# Shaping a minibinder against the helical face of an Xre/MbcA/ParS-like antitoxin domain

The binder covered a mostly helical surface, a hydrophobic patch bordered by lysines and glutamates, on the antitoxin Xre/MbcA/ParS-like toxin-binding domain-containing protein from Oscillospiraceae. All complexes described here were modeled, and all binding outcomes were predicted from those models rather than measured.

Target sequence: MKKSEFKAKVYELFDTDIEGMTHEEKVQYIEKLVFDYQRDRDDLREKPNSGKPWKDAELMLILNDASTVANCVKFAKIFGRGYGSIEQIYRWASTPQKSIKGRRETDAFIEQIKRIAKELGRRA

Starting binder, 64 residues: MTESEEELFEATFKYFSQKTGVDPKKYPKEFERLFMIVHKKYPKSSQIGAHFKLLDSLVNKLLN

Predicted complex (target, then binder):
């Protein structure tokens, strides 16, 4: 399919009325769908930094923001990582320390996340 | 710059390089100067939100 043909089909769909939505609400919903699609197709994206250690400053930027789909997509792209890696950072930051048991209790990555979250004033 | 400041600068540079608007790669010295001004005002990790709000404002005002 040519790029111009794809754009035409997309605009045809965007011009469809969505019951109960204003034009502005439809545009916001379309933006949400674009982020959801990127999450759902994250395996199609190259991840040049996958498996590398995280820098404290990278975790500071991530944890200073909200754990939304849009932010997970954006940070994954920014740092060359998988979507799931960003989501996991948020998940560990919000997991109470007392709920972390066994080998995970002394995991260096989890310890790094909890330290940075504490420095930012987030609940440990 | 300290190692900690360099790490934050690099992460911040990557962050702003992916945003729409001004590309720090086009004005690297000016972006670094603005970063250091803002970091001097908001150096603590607990202040990172204020740091980024001010830096974003200055980058868009002065380099855009």

The binder's first helix laid L8, A11, Y15 and Q18 across target A57, E58, L61, F75 and I78, while its E10 formed a salt bridge with target K55. In a binder loop, S45 rested on target E119. From the third helix, I48 met target M60, N64 and L120, and F52 met target L61. Each variant was built on the working design, the best binder up to that point.

## The first helix and the loop

Compared with the starting design, the binder carrying L8A showed a predicted loss of affinity. The first-helix leucine had rested on target A57, and without it the binder could not be placed reliably. Alanine was probably too short to cover that spot.

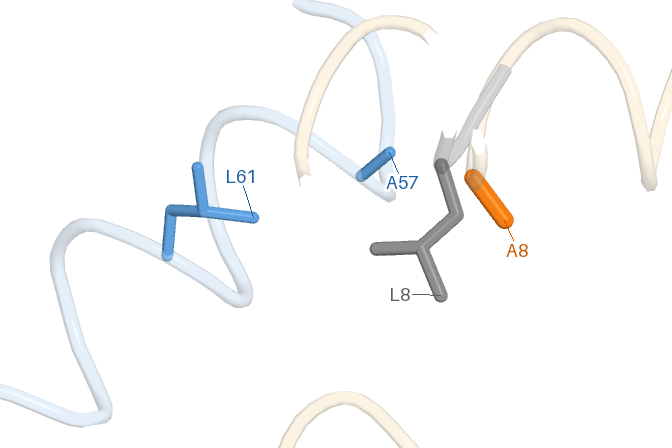
L8A overlaid on the earlier pose, with the old side chain gray, the new one orange, and target A57 and L61 blue. The close-ups each come from a single predicted structure, whose polar contacts are dashed; the text counts only contacts that most of the models share.

With S45Y in place, the binder was predicted to underperform the working design. The loop serine had sat against target E119, whereas the tyrosine variant had no dependable binding mode. The ring may have needed more room than the loop could offer.

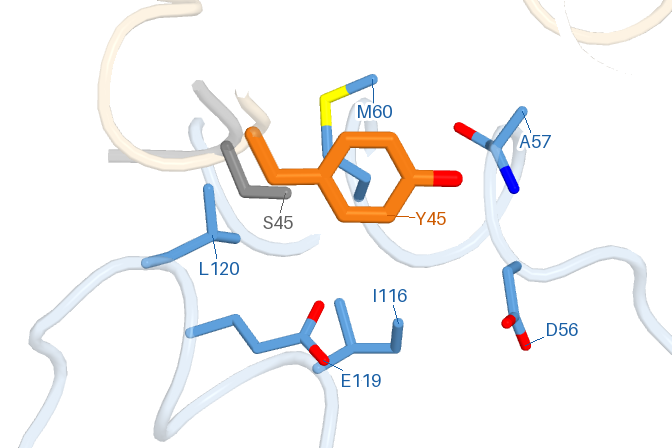
S45Y with target D56, A57, M60, I116, E119 and L120.

Consider A11G, which hurt predicted binding. The alanine had nestled among target A57, E58 and L61, and with glycine the docking became uncertain. Glycine removes the methyl group and tends to loosen a helix, and either effect could have mattered.

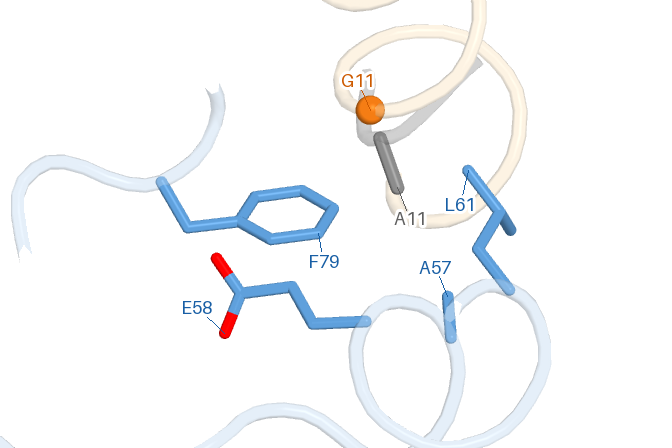
A11G overlaid on the earlier pose, with target A57, E58, L61 and F79.

Relative to the working design, L8V lost predicted affinity. No trustworthy arrangement replaced the leucine's contact with target A57. Valine is hydrophobic too, but shorter and less comfortable in a helix, so hydrophobicity alone seemed insufficient here.

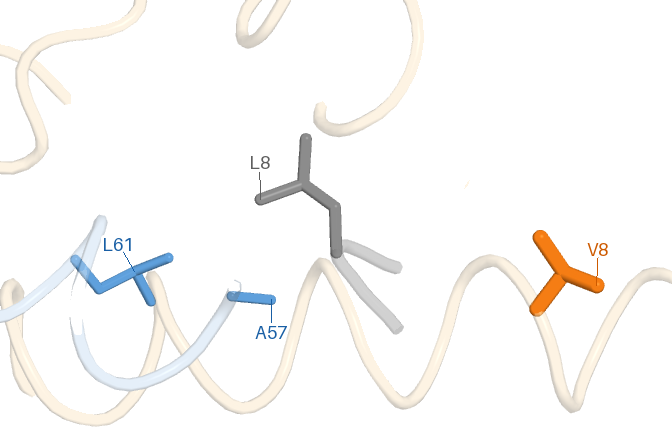
L8V superposed on the earlier pose, beside target A57 and L61.

With Y15M+S45A, the binder roughly matched the working design in predicted binding. In the first helix, methionine kept the tyrosine's contacts with target L61 and I78 but lost F75. In the loop, alanine kept target E119 and added M60. A loss and a gain may have canceled, or both may have been unimportant. Neither mutation was kept.

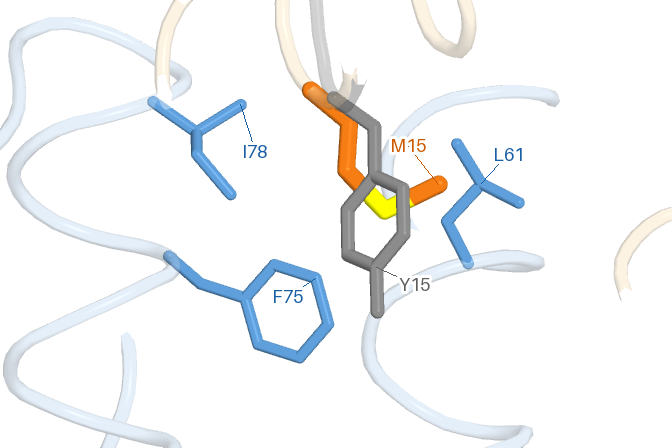
Y15M with target L61, F75 and I78.

Next came S45F, which weakened modeled binding. The serine's contact with target E119 gave way to a poorly defined complex. Since tyrosine had behaved similarly, aromatic bulk was a likelier cause than tyrosine's hydroxyl.

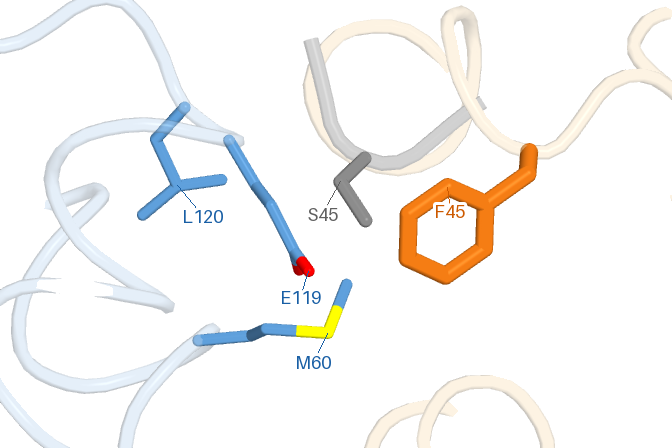
S45F overlaid on the earlier pose, with target M60, E119 and L120.

Compared with the working design, the binder carrying Q18Y gained predicted affinity. Glutamine, far along the first helix, had touched target I78, and tyrosine reached both I78 and K77. An aromatic ring can lie along a lysine's aliphatic stem, which plausibly extended the covered surface. This became the working design.

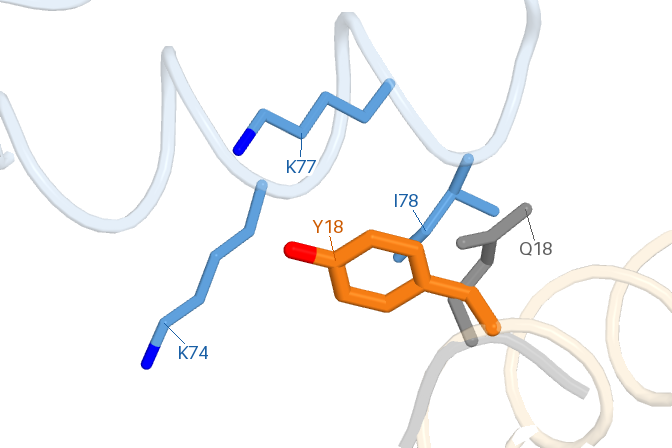
Q18Y with target K74, K77 and I78.

With E7L+S45Q in place, the binder fell far below the working design in predicted binding. First-helix E7 had leaned on target K55 and loop S45 on target E119, but this variant could not be docked convincingly. Removing a negative charge near lysine and lengthening the loop side chain were both possible causes, and their effects could not be separated.

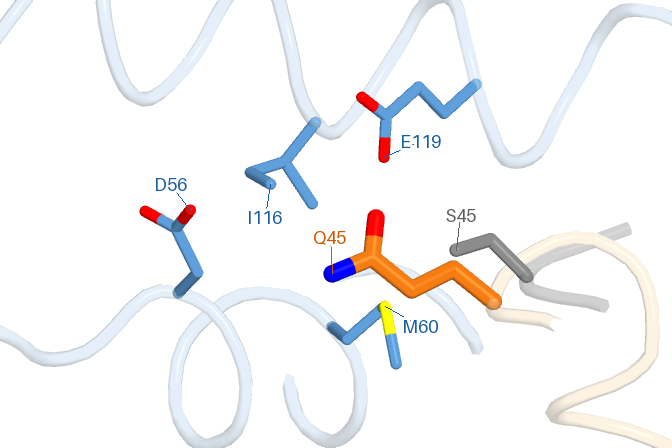
S45Q superposed on the earlier pose, with target D56, M60, I116 and E119.

Take K14N, which hurt predicted binding severely. This first-helix lysine had only grazed target N49, E58, I78 and F79, yet its replacement left the binder's position unresolved. Such light contacts do not explain the size of the loss. Lost attraction to target E58, or asparagine's poor helix propensity, may have contributed.

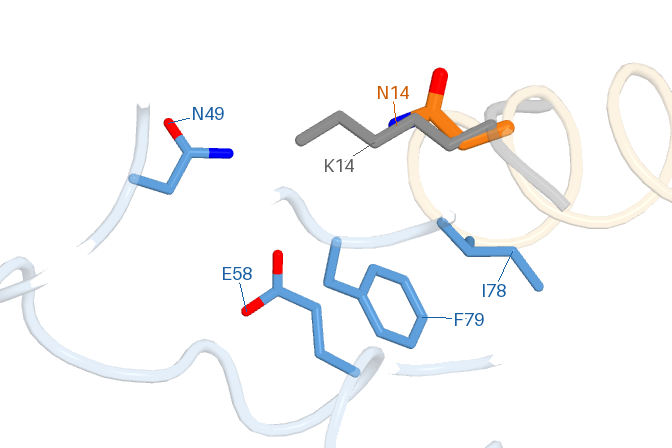
K14N with target N49, E58, I78 and F79.

Against the working design, L8F+S46T showed a large predicted loss of affinity. Binder L8 had covered target A57 and loop S46 had brushed target E119, but the new side chains could not be located with confidence. Phenylalanine may have fitted badly, or branched threonine may have strained the loop.

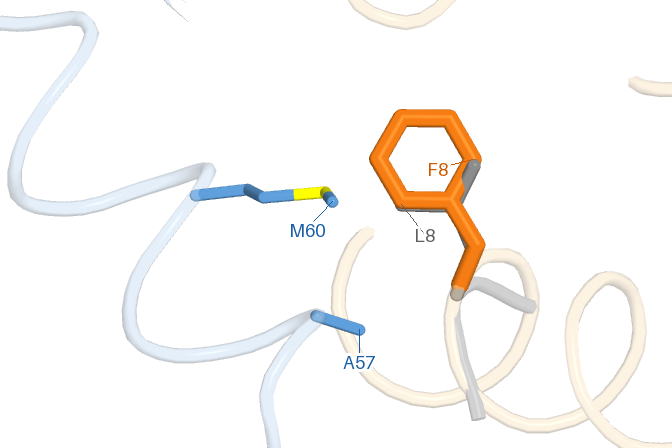
L8F with target A57 and M60.

With S45P in place, the binder was predicted to outperform the working design, and the mutation was carried forward. Proline retained the serine's contact with target E119 and added M60. Alanine had reached the same pair without a net gain, though alongside Y15M. Proline's compact ring may therefore have helped by stiffening the loop as well as by meeting the methionine.

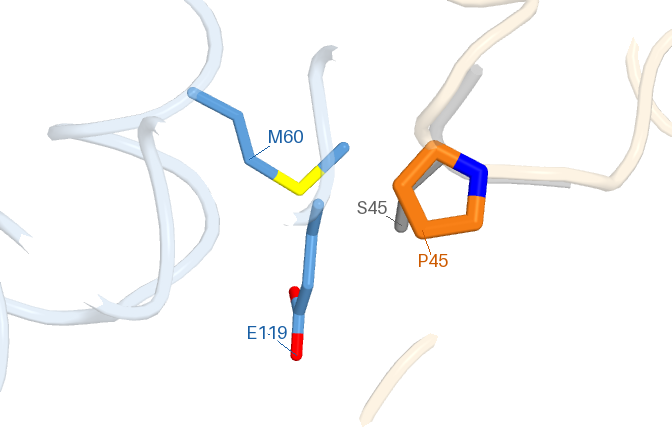
S45P with target M60 and E119.

## The charged rim and the surface around target L61

Turning to E7D, this mutation helped predicted binding and joined the working design. Glutamate had simply lain against target K55, whereas aspartate also formed a salt bridge with it. The charge was unchanged, so the shorter side chain probably positioned its carboxylate better. Binder T12 also came into contact with target L61.

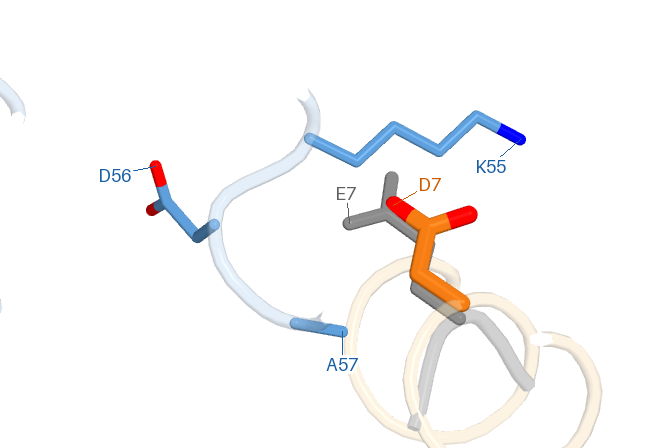
E7D with target K55, D56 and A57.

Compared with the working design, the binder carrying A11S lost predicted affinity. By now the alanine sat against target A57, E58 and F79, and serine kept only A57 and F79. A hydroxyl is costly to bury without a hydrogen-bond partner. Together with the glycine result, this suggested a site suited to a methyl group.

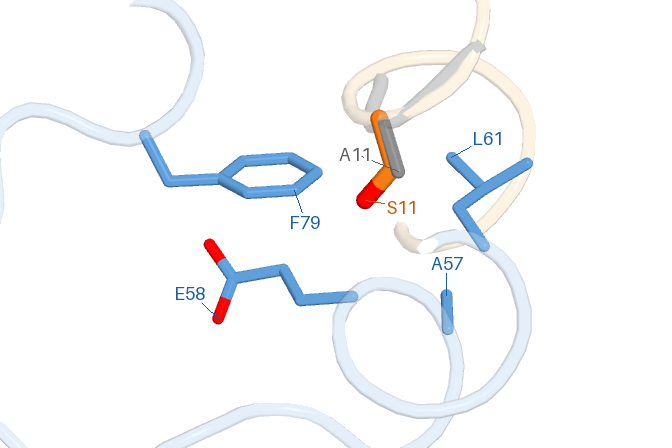
A11S with target A57, E58, L61 and F79.

With F13R+F52L, the binder surpassed the working design in predicted binding, and both mutations were kept. First-helix position 13 made no persistent target contact before or after. In the third helix, phenylalanine had pressed on target L61, while leucine only skimmed L61 and N64. Meanwhile, binder Y15 and I48 picked up packing against target L61. The smaller leucine may have let them settle closer, and arginine may have suited an exposed position, but neither mutation could be credited alone.

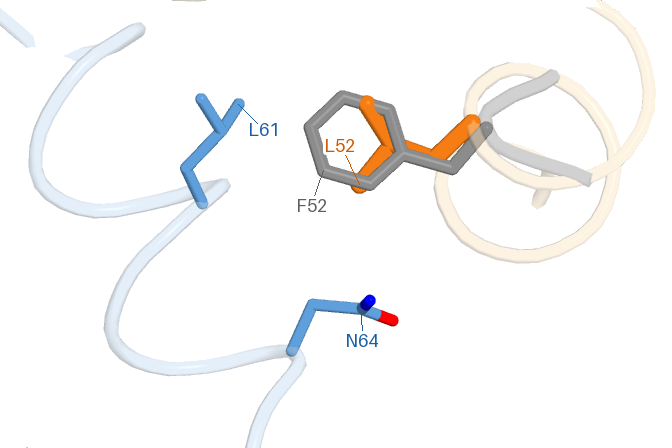
F52L with target L61 and N64.

## Along the two contacting helices and the loop

As for Y18H, it left predicted binding about the same, and tyrosine stayed. In the working design the tyrosine spanned target K74, K77 and I78, and histidine retained the last two. A ring over K77 and I78 appeared to be sufficient.

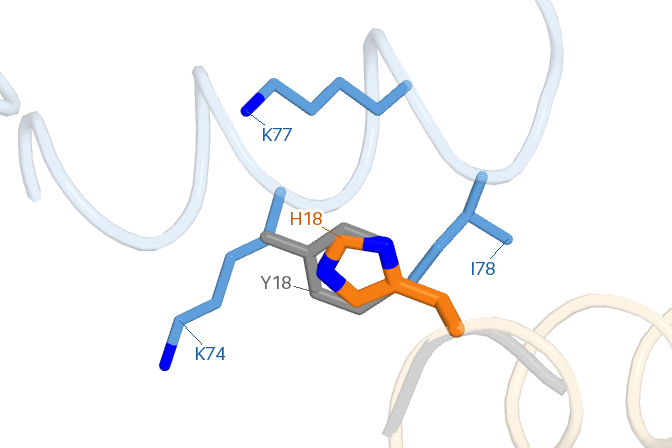
Y18H with target K74, K77 and I78.

Relative to the working design, A11I+L52I showed a steep predicted loss of affinity. Binder I11 kept the alanine's partners, target A57, E58 and F79. Binder I52 engaged target L61 more fully than leucine had, and binder K14 gained a salt bridge with target E58. However, binder L8 lost target A57, and binder T12 and Y15 both lost target L61. Extra bulk at position 11 may have wedged the first helix away, although L52I could have shared the blame.

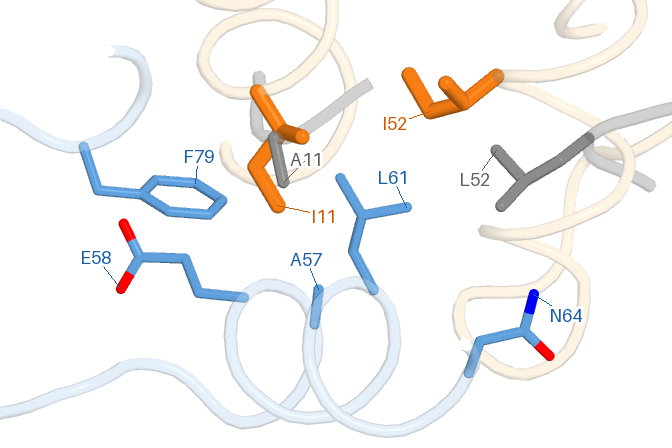
A11I+L52I with target A57, E58, L61, N64 and F79.

With G49H in place, the binder was predicted to roughly match the working design, so glycine remained. Both residues made only glancing contact with target N64. This third-helix position apparently had room for a ring but offered it little to grip.

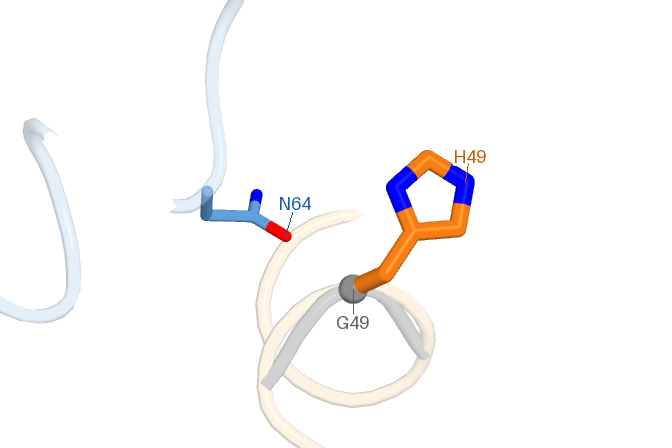
G49H beside target N64.

Consider S46R, which made little difference to modeled binding and was not kept. Serine and arginine each formed a hydrogen bond from the loop backbone to the backbone of target E119. That bond needs no side-chain atoms, which probably explained the tolerance.

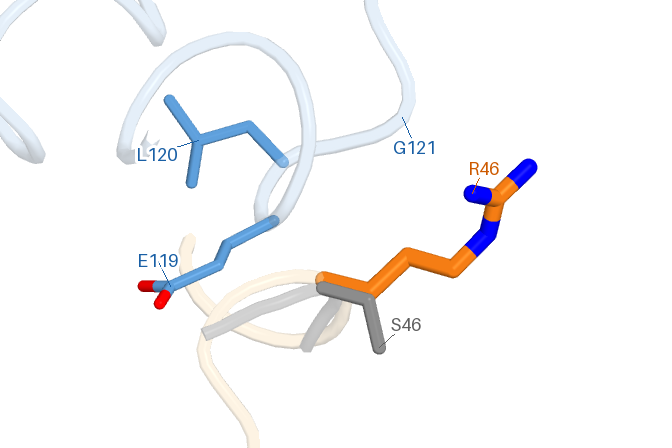
S46R with target E119, L120 and G121.

Compared with the working design, the binder carrying T12S showed essentially no change in predicted affinity. The first-helix threonine had rested on target L61, which serine scarcely reached, and binder I48 also lost its contact with that leucine. These particular contacts seemed dispensable. Threonine was retained.

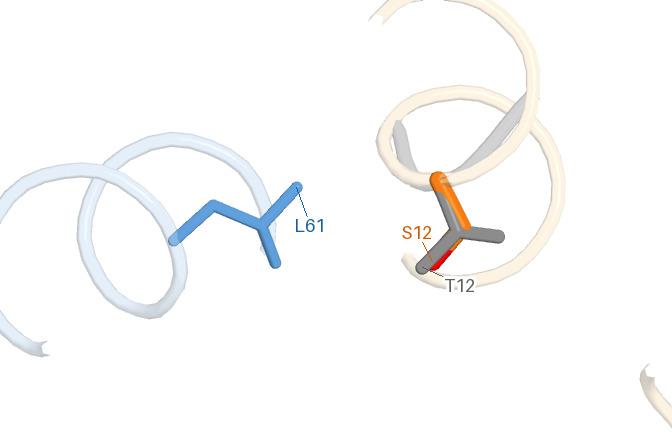
T12S beside target L61.

## The assembled interface

The best design overall carried E7D+F13R+Q18Y+S45P+F52L. It was predicted to bind far better than the starting design, and its interface was modeled with confidence.

Final sequence: MTESEEDLFEATRKYFSYKTGVDPKKYPKEFERLFMIVHKKYPKPSQIGAHLKLLDSLVNKLLN

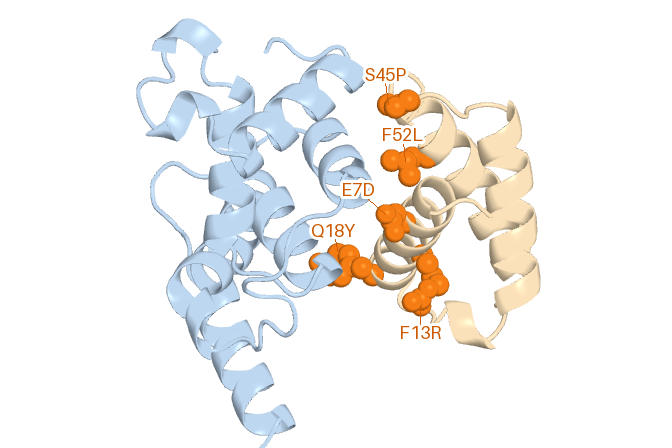
The whole final complex, with the target pale blue, the binder pale orange, and side chains that differ from the start as orange spheres.

The predictions favor a first helix that lies closely along the target's hydrophobic patch. On the binder, that means aspartate at 7 to pair with target K55, leucine at 8 over target A57, and alanine at 11 against target A57, E58 and F79. Lysine at 14 is worth preserving despite its light contacts. Position 15 suits a sizable hydrophobic side chain over target L61 and I78, and position 18 a ring over target K77 and I78.

In the binder's loop, the models favor proline at 45 against target M60 and E119, with the backbone at 46 available to hydrogen-bond to E119. Binder I48, never varied, spans target M60, L61, N64 and L120. Leucine at 52 is supported only in combination with arginine at 13, while positions 12, 46 and 49 tolerated the substitutions tried.

The predictions argue against shortening binder L8, replacing A11 with glycine or serine, putting asparagine at 14, or placing an aromatic ring at 45. Paired mutations also cast suspicion on removing the charge at 7 and adding bulk at 8 or 11. On this surface, a new local contact appears to be worth little if it comes at the expense of the first helix's overall fit.